# Substitutions in an antibody Fv against a Bradyrhizobium antidote protein

Target, a putative addiction module antidote protein from Bradyrhizobium (possibly one domain of it): MTKADRPVTPAQLANHLNSAFASAEPHVISQAIGKALGEFNISEMARETGLARQSIYRAFQTQTQLPNFTTVLTVLTAMGLQFKVTPKRRPSKKSNPASGLA

Starting Fv: VH: EVQLVESGGGLVKPGGSLRLSCAASGFTISDGFMHWVRQTPEKRLEWVATITARLGRTYFPDSVKGRFTISRDNAKNSLYLQMNSLRAEDTAVYYCARSGFSEGFPSGHGMDVWGQGTTVTVSS VL: DIVMTQTPLSLSVTPGQPASISCKSSQRLGDGGFPSDLNWYLQKPGQSPQLLIYYASKRASGVPDRFSGSGSGTDFTLKISRVEAEDVGVYYCMQEEKHPITFGGGTKVEIK

The two are predicted to dock like this:
Amino acid sequence: MTKADRPVTPAQLANHLNSAFASAEPHVISQAIGKALGEFNISEMARETGLARQSIYRAFQTQTQLPNFTTVLTVLTAMGLQFKVTPKRRPSKKSNPASGLA
Amino acid sequence: EVQLVESGGGLVKPGGSLRLSCAASGFTISDGFMHWVRQTPEKRLEWVATITARLGRTYFPDSVKGRFTISRDNAKNSLYLQMNSLRAEDTAVYYCARSGFSEGFPSGHGMDVWGQGTTVTVSS
Amino acid sequence: DIVMTQTPLSLSVTPGQPASISCKSSQRLGDGGFPSDLNWYLQKPGQSPQLLIYYASKRASGVPDRFSGSGSGTDFTLKISRVEAEDVGVYYCMQEEKHPITFGGGTKVEIK
């Protein structure tokens, strides 16, 4: 009797959003949050955040306005997520084709 | 297994106070929305209180706002309803209920787990 | 407040026959392209309510496929394709889209 639809795991949700944040493009990030909201009850999200349903809709579904940071933070917190800032890894390269020139 | 068990109901006079408890097992009480819903003697269901999962915002209908408070104790994995200034129309079976969710991920599948209820009678 | 009106108030059904219950909301549900946050519950005699349907049409875990929900806007329907003896009880719709959360008045289903 298991229903066909199952929720996205917390790890999959985090990976989806981290990929969007790595783009550093606000509209890409807002769109990714909008897609992630499909896994949540919007009425509960509105209550958790204190935002109106229409405000969530305009910010993340139609994207007629980019949300402010407080809105993004509050929605992600309501999703059970937290921010962690990490430095970009530097790619390693084989040293030295240039040393033959010097 | 997921389970909710209410306690603390009883007979109380108008103007009195009563505190209901709801013990959760099989899930962490702060992972989803928790609610109190009451059923009147006429079998009408009436929402009474909600506490949200992450930020702990609370909500009440006008009929109980200012008289009832909802809280949780995460260490005891328990939900509470403090009822003050009780009136005859507060007489009901009080259920605690969870908005549906798998562990650590709120999904909002309606109220998918209910306790057995505890009876509150407000009578002179 | 959104008033939820259920009809009929009671329903007497021969086993194996279909049943249909209506729930009408006083305001539109499903704003902004989101699903209507309309749920159905069954309360069997002596038991607490149990969730049958959420988002107007999605069956909860473990609910038999003879139960189906449909509708949008203000008009919602629960159908039981073939009523069984274990389906006896009171059915309630509930909207969770806007506070206060409100329930319908209930529909009692009996076997005749």
């Amino acid at each position: 009797m298991t229903k066909a639809d199952r929720p996205v795991t917390p790890a999959q949700l985090a990976n989806h959003l981290n990929s969007a944040f790595a783009s550093a493009e606000p509209h890409v990030i807002s769109q990714a949050i909008g897609k992630a909201l499909g896994e949540f009850n919007i009425s509960e999200m509105a209550r958790e955040t204190g935002l109106a349903r229409q405000s969530i809709y305009r910010a993340f579904q139609t994207q007629t306005q980019l949300p402010n940071f407080t809105t993004v933070l509050t929605v992600l917190t309501a999703m059970g997520l937290q921010f962690k800032v990490t430095p970009k890894r530097r790619p390693s390269k084989k040293s030295n084709p240039a040393s033959g020139l010097a | 297994e997921v389970q909710l068990v209410e306690s603390g109901g009883g007979l109380v006079k108008p103007g009195g106070s009563l505190r209901l408890s709801c013990a959760a097992s099989g899930f962490t009480i702060s992972d989803g929305f928790m609610h109190w819903v009451r059923q009147t003697p006429e079998k009408r269901l009436e929402w009474v209180a909600t506490i949200t999962a992450r930020l702990g915002r609370t909500y009440f209908p006008d009929s109980v706002k200012g008289r009832f408070t909802i809280s949780r104790d995460n260490a005891k994995n328990s939900l509470y309803l403090q009822m003050n200034s009780l009136r005859a129309e507060d007489t009901a079976v009080y259920y605690c209920a969870r908005s549906g969710f798998s562990e650590g991920f709120p999904s909002g599948h309606g109220m998918d787990v209910w306790g057995q209820g505890t009876t509150v009678t407000v009578s002179s | 407040d959104i008033v939820m009106t259920q009809t009929p108030l009671s329903l007497s059904v021969t086993p194996g026959q279909p049943a249909s219950i209506s729930c009408k909301s006083s305001q539109r549900l499903g704003d902004g392209g989101f699903p209507s946050d309309l749920n159905w519950y069954l309360q069997k005699p002596g038991q607490s309510p149990q969730l049958l349907i959420y988002y107007a049409s999605k069956r909860a875990s473990g609910v038999p496929d003879r139960f189906s929900g449909s509708g949008s806007g203000t008009d919602f329907t629960l159908k039981i394709s073939r009523v069984e003896a274990e389906d006896v009880g009171v059915y309630y719709c509930m909207q969770e889209e806007k506070h206060p959360i409100t329930f319908g008045g209930g529909t009692k289903v009996e076997i005749k």

The site centered on a largely helical stretch of the target from E39 to Q61. In the starting model, CDR-H1 and CDR-H2 gathered around target E48, CDR-L3 met R47 and R53, and CDR-L1 reached from N41 to Y57 and Q61. CDR-H3 lay against F40, N41 and a patch around P10.

Binder residues are marked VH or VL, and unmarked residues belong to the target. Numbering is sequential along each chain and follows no antibody scheme. All structures and binding changes here came from computational assessment of predicted complexes, and none was measured. Each variant was compared with the parent sequence, meaning the best design up to that point.

## 1. VH H109S

VH H109, in CDR-H3, had no consistent contact with the target. With serine there, the Fv was predicted to bind far more weakly. The variant could not be placed reliably on the target, so contacts did not explain the loss, though the histidine may have supported the loop's shape.

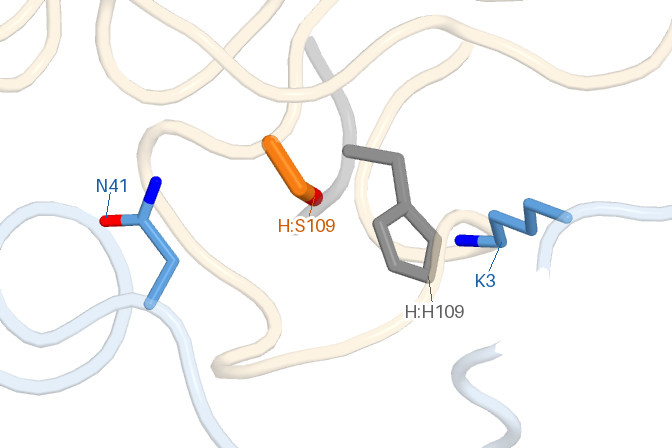
VH H109S overlaid on the parent pose near K3 and N41, with the old side chain gray, the new one orange and target residues blue. Dashes in these pictures mark polar contacts in a single prediction; the text goes by what most predictions agree on, which may be fewer bonds.

## 2. VH R57K + VH H109S

VH R57, in CDR-H2, hydrogen-bonded to the backbone of E48 and T49 and rested against T49 and G50, while VH H109 lacked a steady partner. Predicted affinity decreased sharply. The binding mode was again uncertain. Since the serine alone had caused a large loss, the lysine's effect could not be judged.

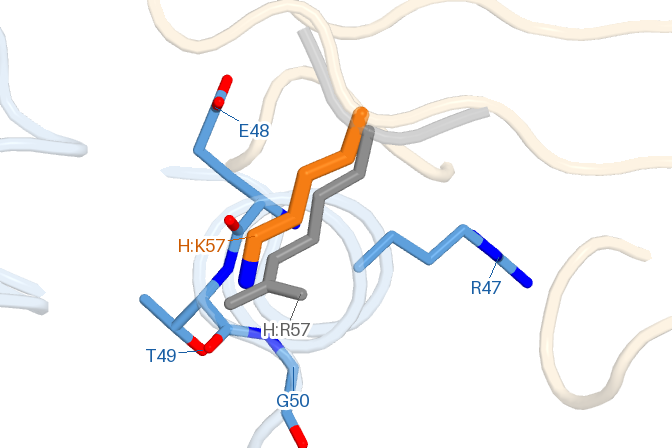
VH R57K overlaid on the parent pose, with R47, E48, T49 and G50.

## 3. VL E97N

In CDR-L3, VL E97 lay against R53, formed a salt bridge with it, and hydrogen-bonded to R47 through its own backbone. The asparagine variant ranked far worse. No dependable complex emerged, but a side chain both shorter and uncharged may have been unable to hold R53 by either packing or attraction.

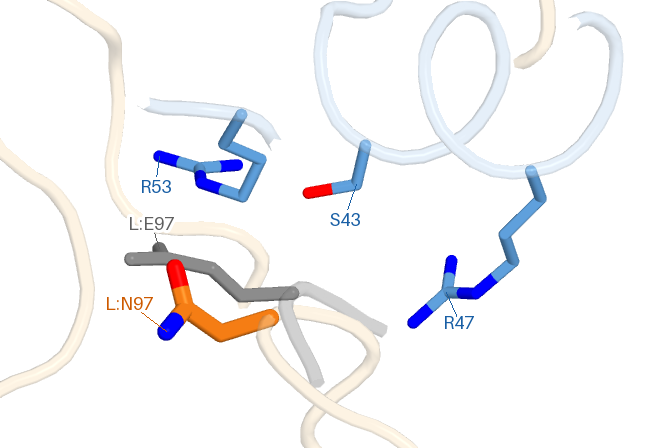
VL E97N with S43, R47 and R53.

## 4. VH F33K

The ring of VH F33, in CDR-H1, sat against E44, R47 and E48. Lysine left predicted affinity about the same, and the parent sequence was kept. The new residue formed a salt bridge with E44 and the pose shifted: VH S99 lost its hydrogen bond to E44, and VL F34 left I42 while gaining K3 and A4. The gains and losses apparently canceled.

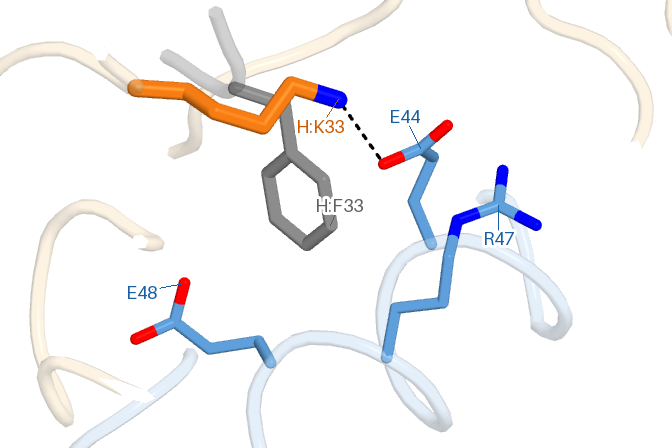
VH F33K with E44, R47 and E48.

## 5. VH H109Y

Tyrosine put a larger ring in place of VH H109, which had no regular target contact. The substitution was computed to be unfavorable. It gave no trustworthy pose to interpret, but together with the serine result it suggested that histidine's particular size or polarity mattered.

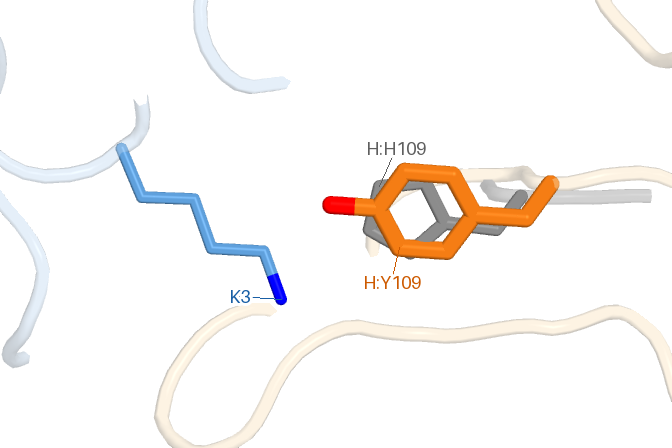
VH H109Y with K3.

## 6. VL E96N

VL E96, in CDR-L3, made a backbone hydrogen bond to R47 and held its carboxylate near that of E44. This variant was predicted to bind more tightly and became the parent sequence. Asparagine kept the backbone bond, added another to S43, and engaged R47 with its side chain. In CDR-L2, VL Y55 gained a hydrogen bond to the I42 backbone and lost packing against N41. Relief of repulsion from E44 was the likely main benefit.

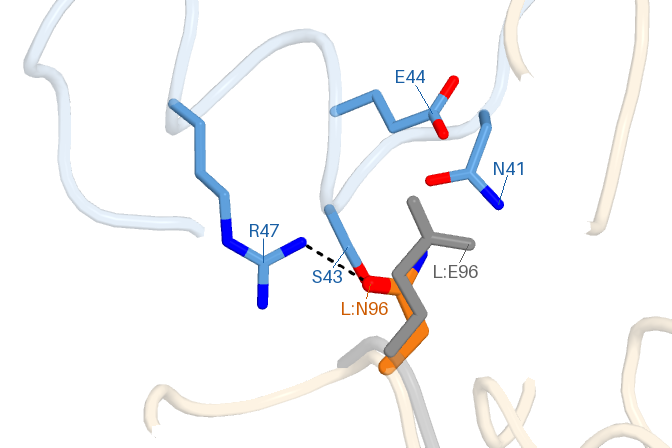
VL E96N with N41, S43, E44 and R47.

## 7. VH G100Y + VH P106L

Within CDR-H3, the backbone of VH G100 hydrogen-bonded to E44, and VH P106 leaned on L13 and F40. Together the substitutions were predicted to weaken binding. Tyrosine only grazed E44, leucine settled against E39, and VL E97 lost its backbone bond to R47. Glycine and proline both strongly influence backbone geometry, so either replacement could have distorted the loop.

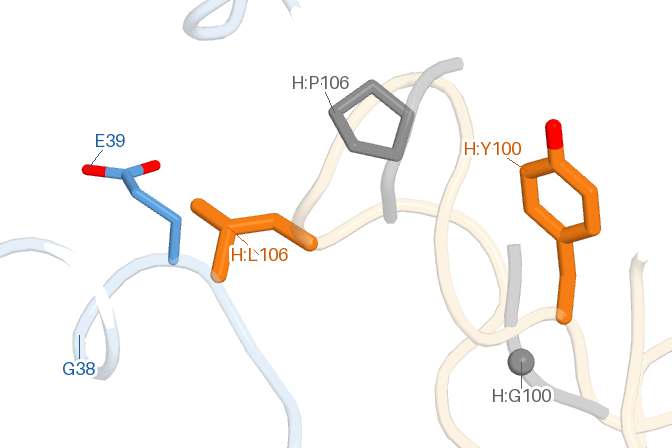
VH G100Y + VH P106L with G38 and E39, the parent Fv overlaid on the variant's pose.

## 8. VH L55I + VH F105Y

VH L55, in CDR-H2, offered E48 a backbone hydrogen bond, and VH F105, in CDR-H3, touched P7. The pair ranked worse than the parent sequence. Isoleucine kept the bond and packed against E48, though VH R54 stopped doing so, and tyrosine found no lasting contact. An added hydroxyl may have suited the largely nonpolar patch poorly, but neither substitution was tested alone.

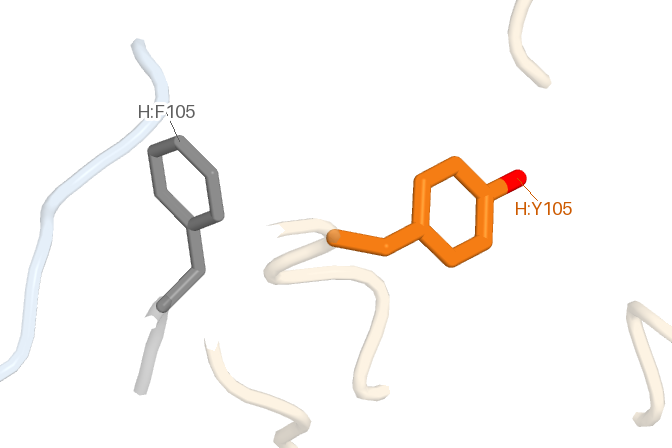
VH F105Y, with the parent Fv overlaid on the variant's pose.

## 9. VH R54Y + VH H109S

VH R54, in CDR-H2, bonded to E48 through its backbone and lay against E48, A78 and G80. In this parent sequence, VH H109 contacted F40 and N41. Predicted affinity decreased. Tyrosine reproduced the arginine's contacts, whereas serine moved to E44. CDR-H2 gained some packing, but VL contacts with F40, S43 and Q61 disappeared. The earlier results made serine the likelier cause, without clearing the tyrosine.

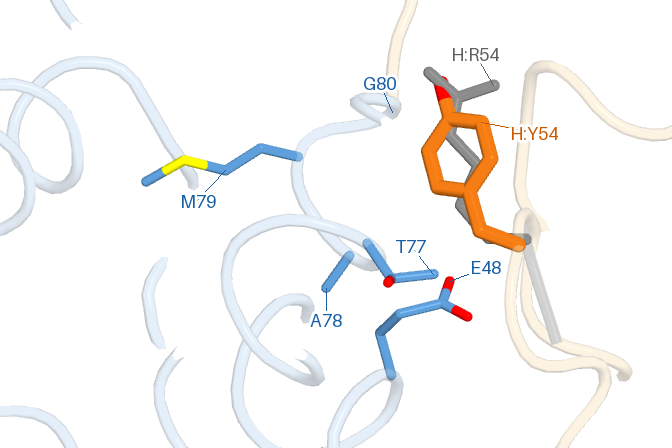
VH R54Y with E48, T77, A78, M79 and G80.

## 10. VH R57K + VL E97Y

VH R57 hydrogen-bonded to the E48 backbone, while VL E97 had its salt bridge and packing with R53 and its backbone bond to R47. The variant ranked about level with the parent sequence and was not adopted. Both new residues preserved these contacts except for the salt bridge, which R53 now made with VL D31 in place of a backbone hydrogen bond. Packing by tyrosine, with a neighbor supplying the charge, may explain the contrast with VL E97N, although the background also differed.

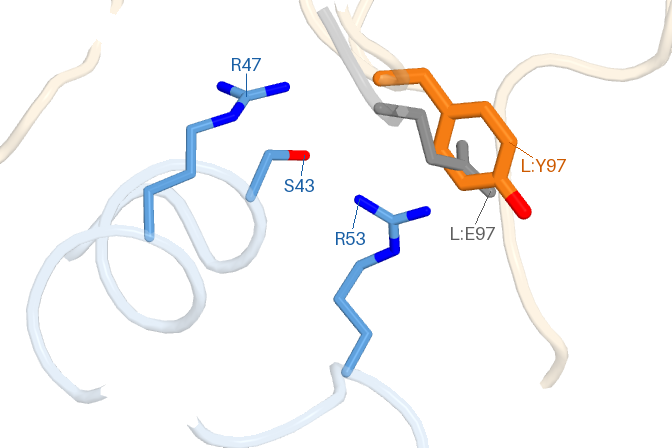
VL E97Y with S43, R47 and R53.

## 11. VL H99D

VL H99, in CDR-L3, rested against R47 and hydrogen-bonded to it. Aspartate was computed to be roughly neutral, so the parent sequence stayed. It formed a salt bridge with R47, which also gained packing from VL I101. Meanwhile VL E97 lost its backbone bond to R47 and VH H109 left F40, plausibly offsetting the new charge pair.

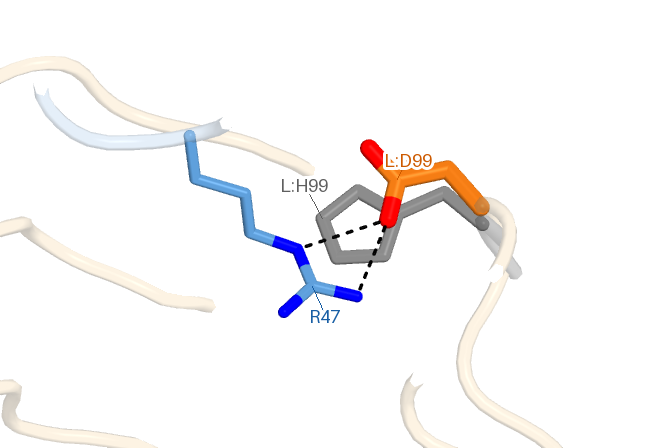
VL H99D with R47.

## 12. VH F101E

VH F101, in CDR-H3, made no persistent contact with the target. Glutamate was predicted to weaken binding greatly. It had no steady contact either, but VH H109 came away from F40 and N41, and VH F33 from R47. The effect was probably indirect: the phenyl ring may have braced the loop in a way that a charged side chain could not.

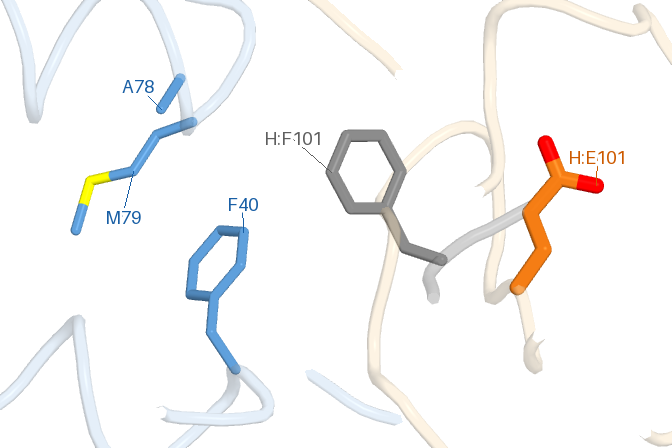
VH F101E with F40, A78 and M79.

## 13. VH S102P + VL G32Y

VH S102, in CDR-H3, had no stable target partner, and VL G32, in CDR-L1, only brushed Q54 and Y57. Predicted affinity increased, and both substitutions entered the parent sequence. Tyrosine packed against Q54 and Y57, while proline still made no steady contact. VL Y55 regained N41, and VL D31 lost its backbone bond to R53. The ring probably covered helix surface that glycine had left open, and proline may have stiffened its loop, but their contributions were not separated.

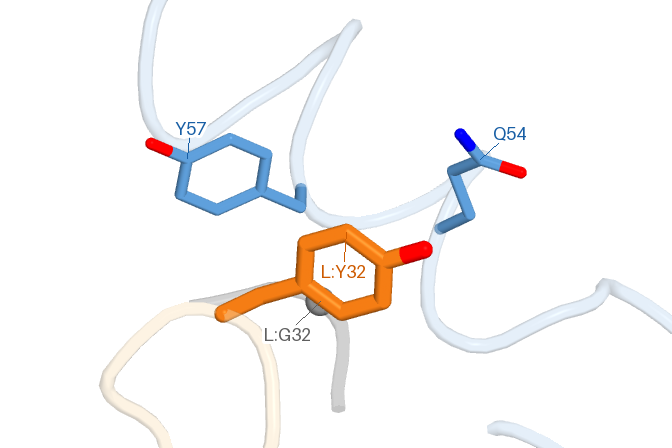
VL G32Y with Q54 and Y57.

## 14. VH D112A + VL H99D

VH D112, near the end of CDR-H3, did not consistently touch the target, and VL H99 held R47 through packing and a hydrogen bond. The combination was computed to be favorable and was carried forward. Aspartate again formed a salt bridge with R47, with VL I101 packing alongside and the VL E97 backbone bond lost. Alanine gained no contact, but a hydrogen bond to N41 passed from the VH G108 backbone to VH H109. Because VL H99D alone had been neutral, the gain may have depended on alanine adjusting CDR-H3, or on the changed parent sequence.

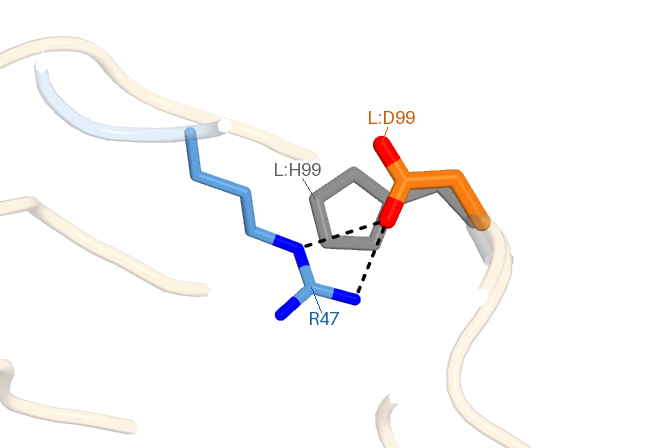
VL H99D beside R47.

## 15. VL K98Q

VL K98, in CDR-L3, made only glancing contact with R47. Predicted affinity was essentially unchanged with glutamine, and lysine was retained. The new side chain was just as peripheral, suggesting that the charge here mattered little.

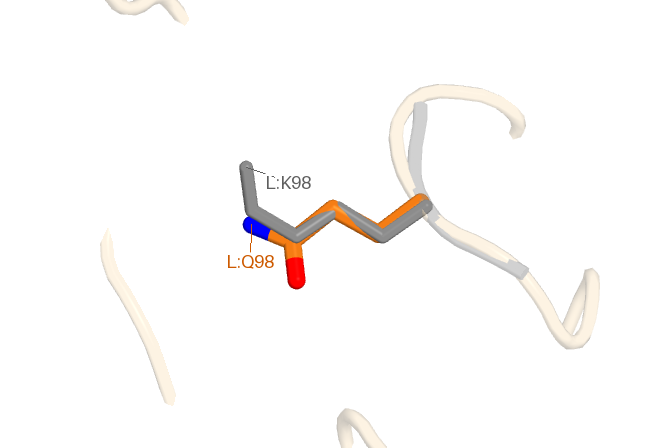
Close-up of VL K98Q.

## 16. VH G56H + VL D37Q

VH G56, in CDR-H2, scarcely reached E48, whereas VL D37, in CDR-L1, hydrogen-bonded to N41 and S43. The resulting Fv was predicted to bind more weakly. Histidine remained marginal, and glutamine kept the N41 bond but merely rested against S43. Hydrogen bonds from VH H109 to N41 and from VL Y55 to the I42 backbone were also lost, though VH R54 gained one to the A78 backbone. The longer glutamine may have upset a closely fitted polar network, but a cost from replacing glycine could not be excluded.

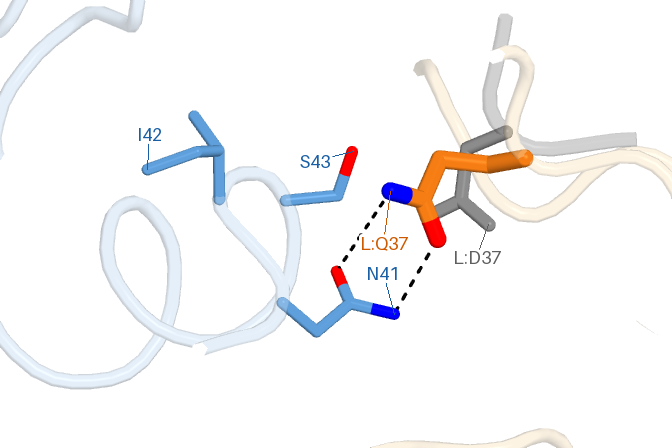
VL D37Q with N41, I42 and S43.

## 17. VL N96Y

VL N96 bonded to S43 and R47 through its backbone and to R47 through its side chain. The tyrosine variant ranked about the same, leaving the parent sequence in place. Tyrosine kept the backbone bond to R47 and both packed against and hydrogen-bonded to E44, while VL F34 lost R53 and VL Y55 lost I42. That such different neutral residues performed alike suggested that the main requirement was to keep negative charge away from E44.

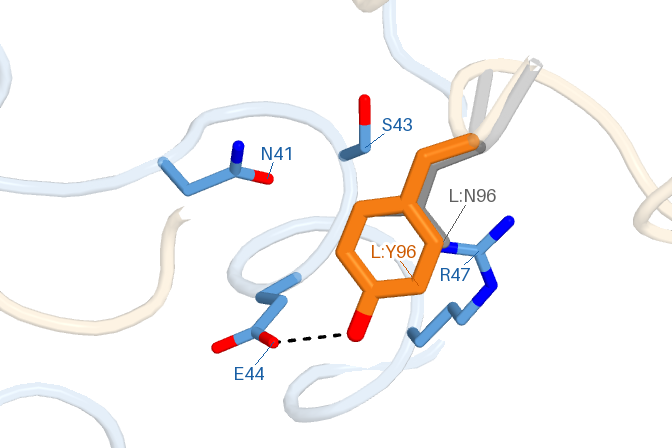
VL N96Y with N41, S43, E44 and R47.

## Final design

The best design was variant 14, which carried VH S102P + VH D112A + VL G32Y + VL E96N + VL H99D. It ranked far better than the starting Fv, and its interface was predicted with confidence.

Final Fv: VH: EVQLVESGGGLVKPGGSLRLSCAASGFTISDGFMHWVRQTPEKRLEWVATITARLGRTYFPDSVKGRFTISRDNAKNSLYLQMNSLRAEDTAVYYCARSGFPEGFPSGHGMAVWGQGTTVTVSS VL: DIVMTQTPLSLSVTPGQPASISCKSSQRLGDYGFPSDLNWYLQKPGQSPQLLIYYASKRASGVPDRFSGSGSGTDFTLKISRVEAEDVGVYYCMQNEKDPITFGGGTKVEIK

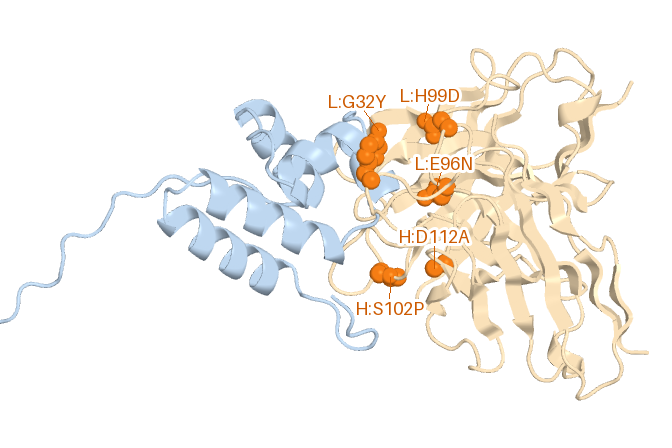
The whole final complex, with the target pale blue, the Fv pale orange and side chains that differ from the start as orange spheres.

## What the predictions favored

Around R47, the predictions favored carefully placed charge in CDR-L3. VL 96, next to acidic E44, was best left neutral, with asparagine and tyrosine comparable. Aspartate at VL 99 paired with R47, although it improved the ranking only when introduced with VH D112A. VL 97 appeared to need a side chain long enough to pack against R53, with an acid there or at VL 31 to meet the charge.

E48 was held by VH T52 and the backbone of VH residues 53 to 55, and those backbone bonds survived changes of side chain. N41 and S43 were served by the short polar side chain of VL D37, with VH H109 also bonding to N41. Aromatic rings covered the flanks: VL Y32 and VL F34 around Y57, and VH F105 on the patch containing V8, P10, L13 and F40.

The changes to avoid were an acid at VL 96, asparagine at VL 97 and, less certainly, glutamine at VL 37. CDR-H3 also called for care. It accepted proline at VH 102 and alanine at VH 112, but the predictions preferred phenylalanine at VH 101 and histidine at VH 109 even when they made no steady target contact. Paired substitutions gave weaker evidence for also keeping VH G100, VH F105 and VH P106.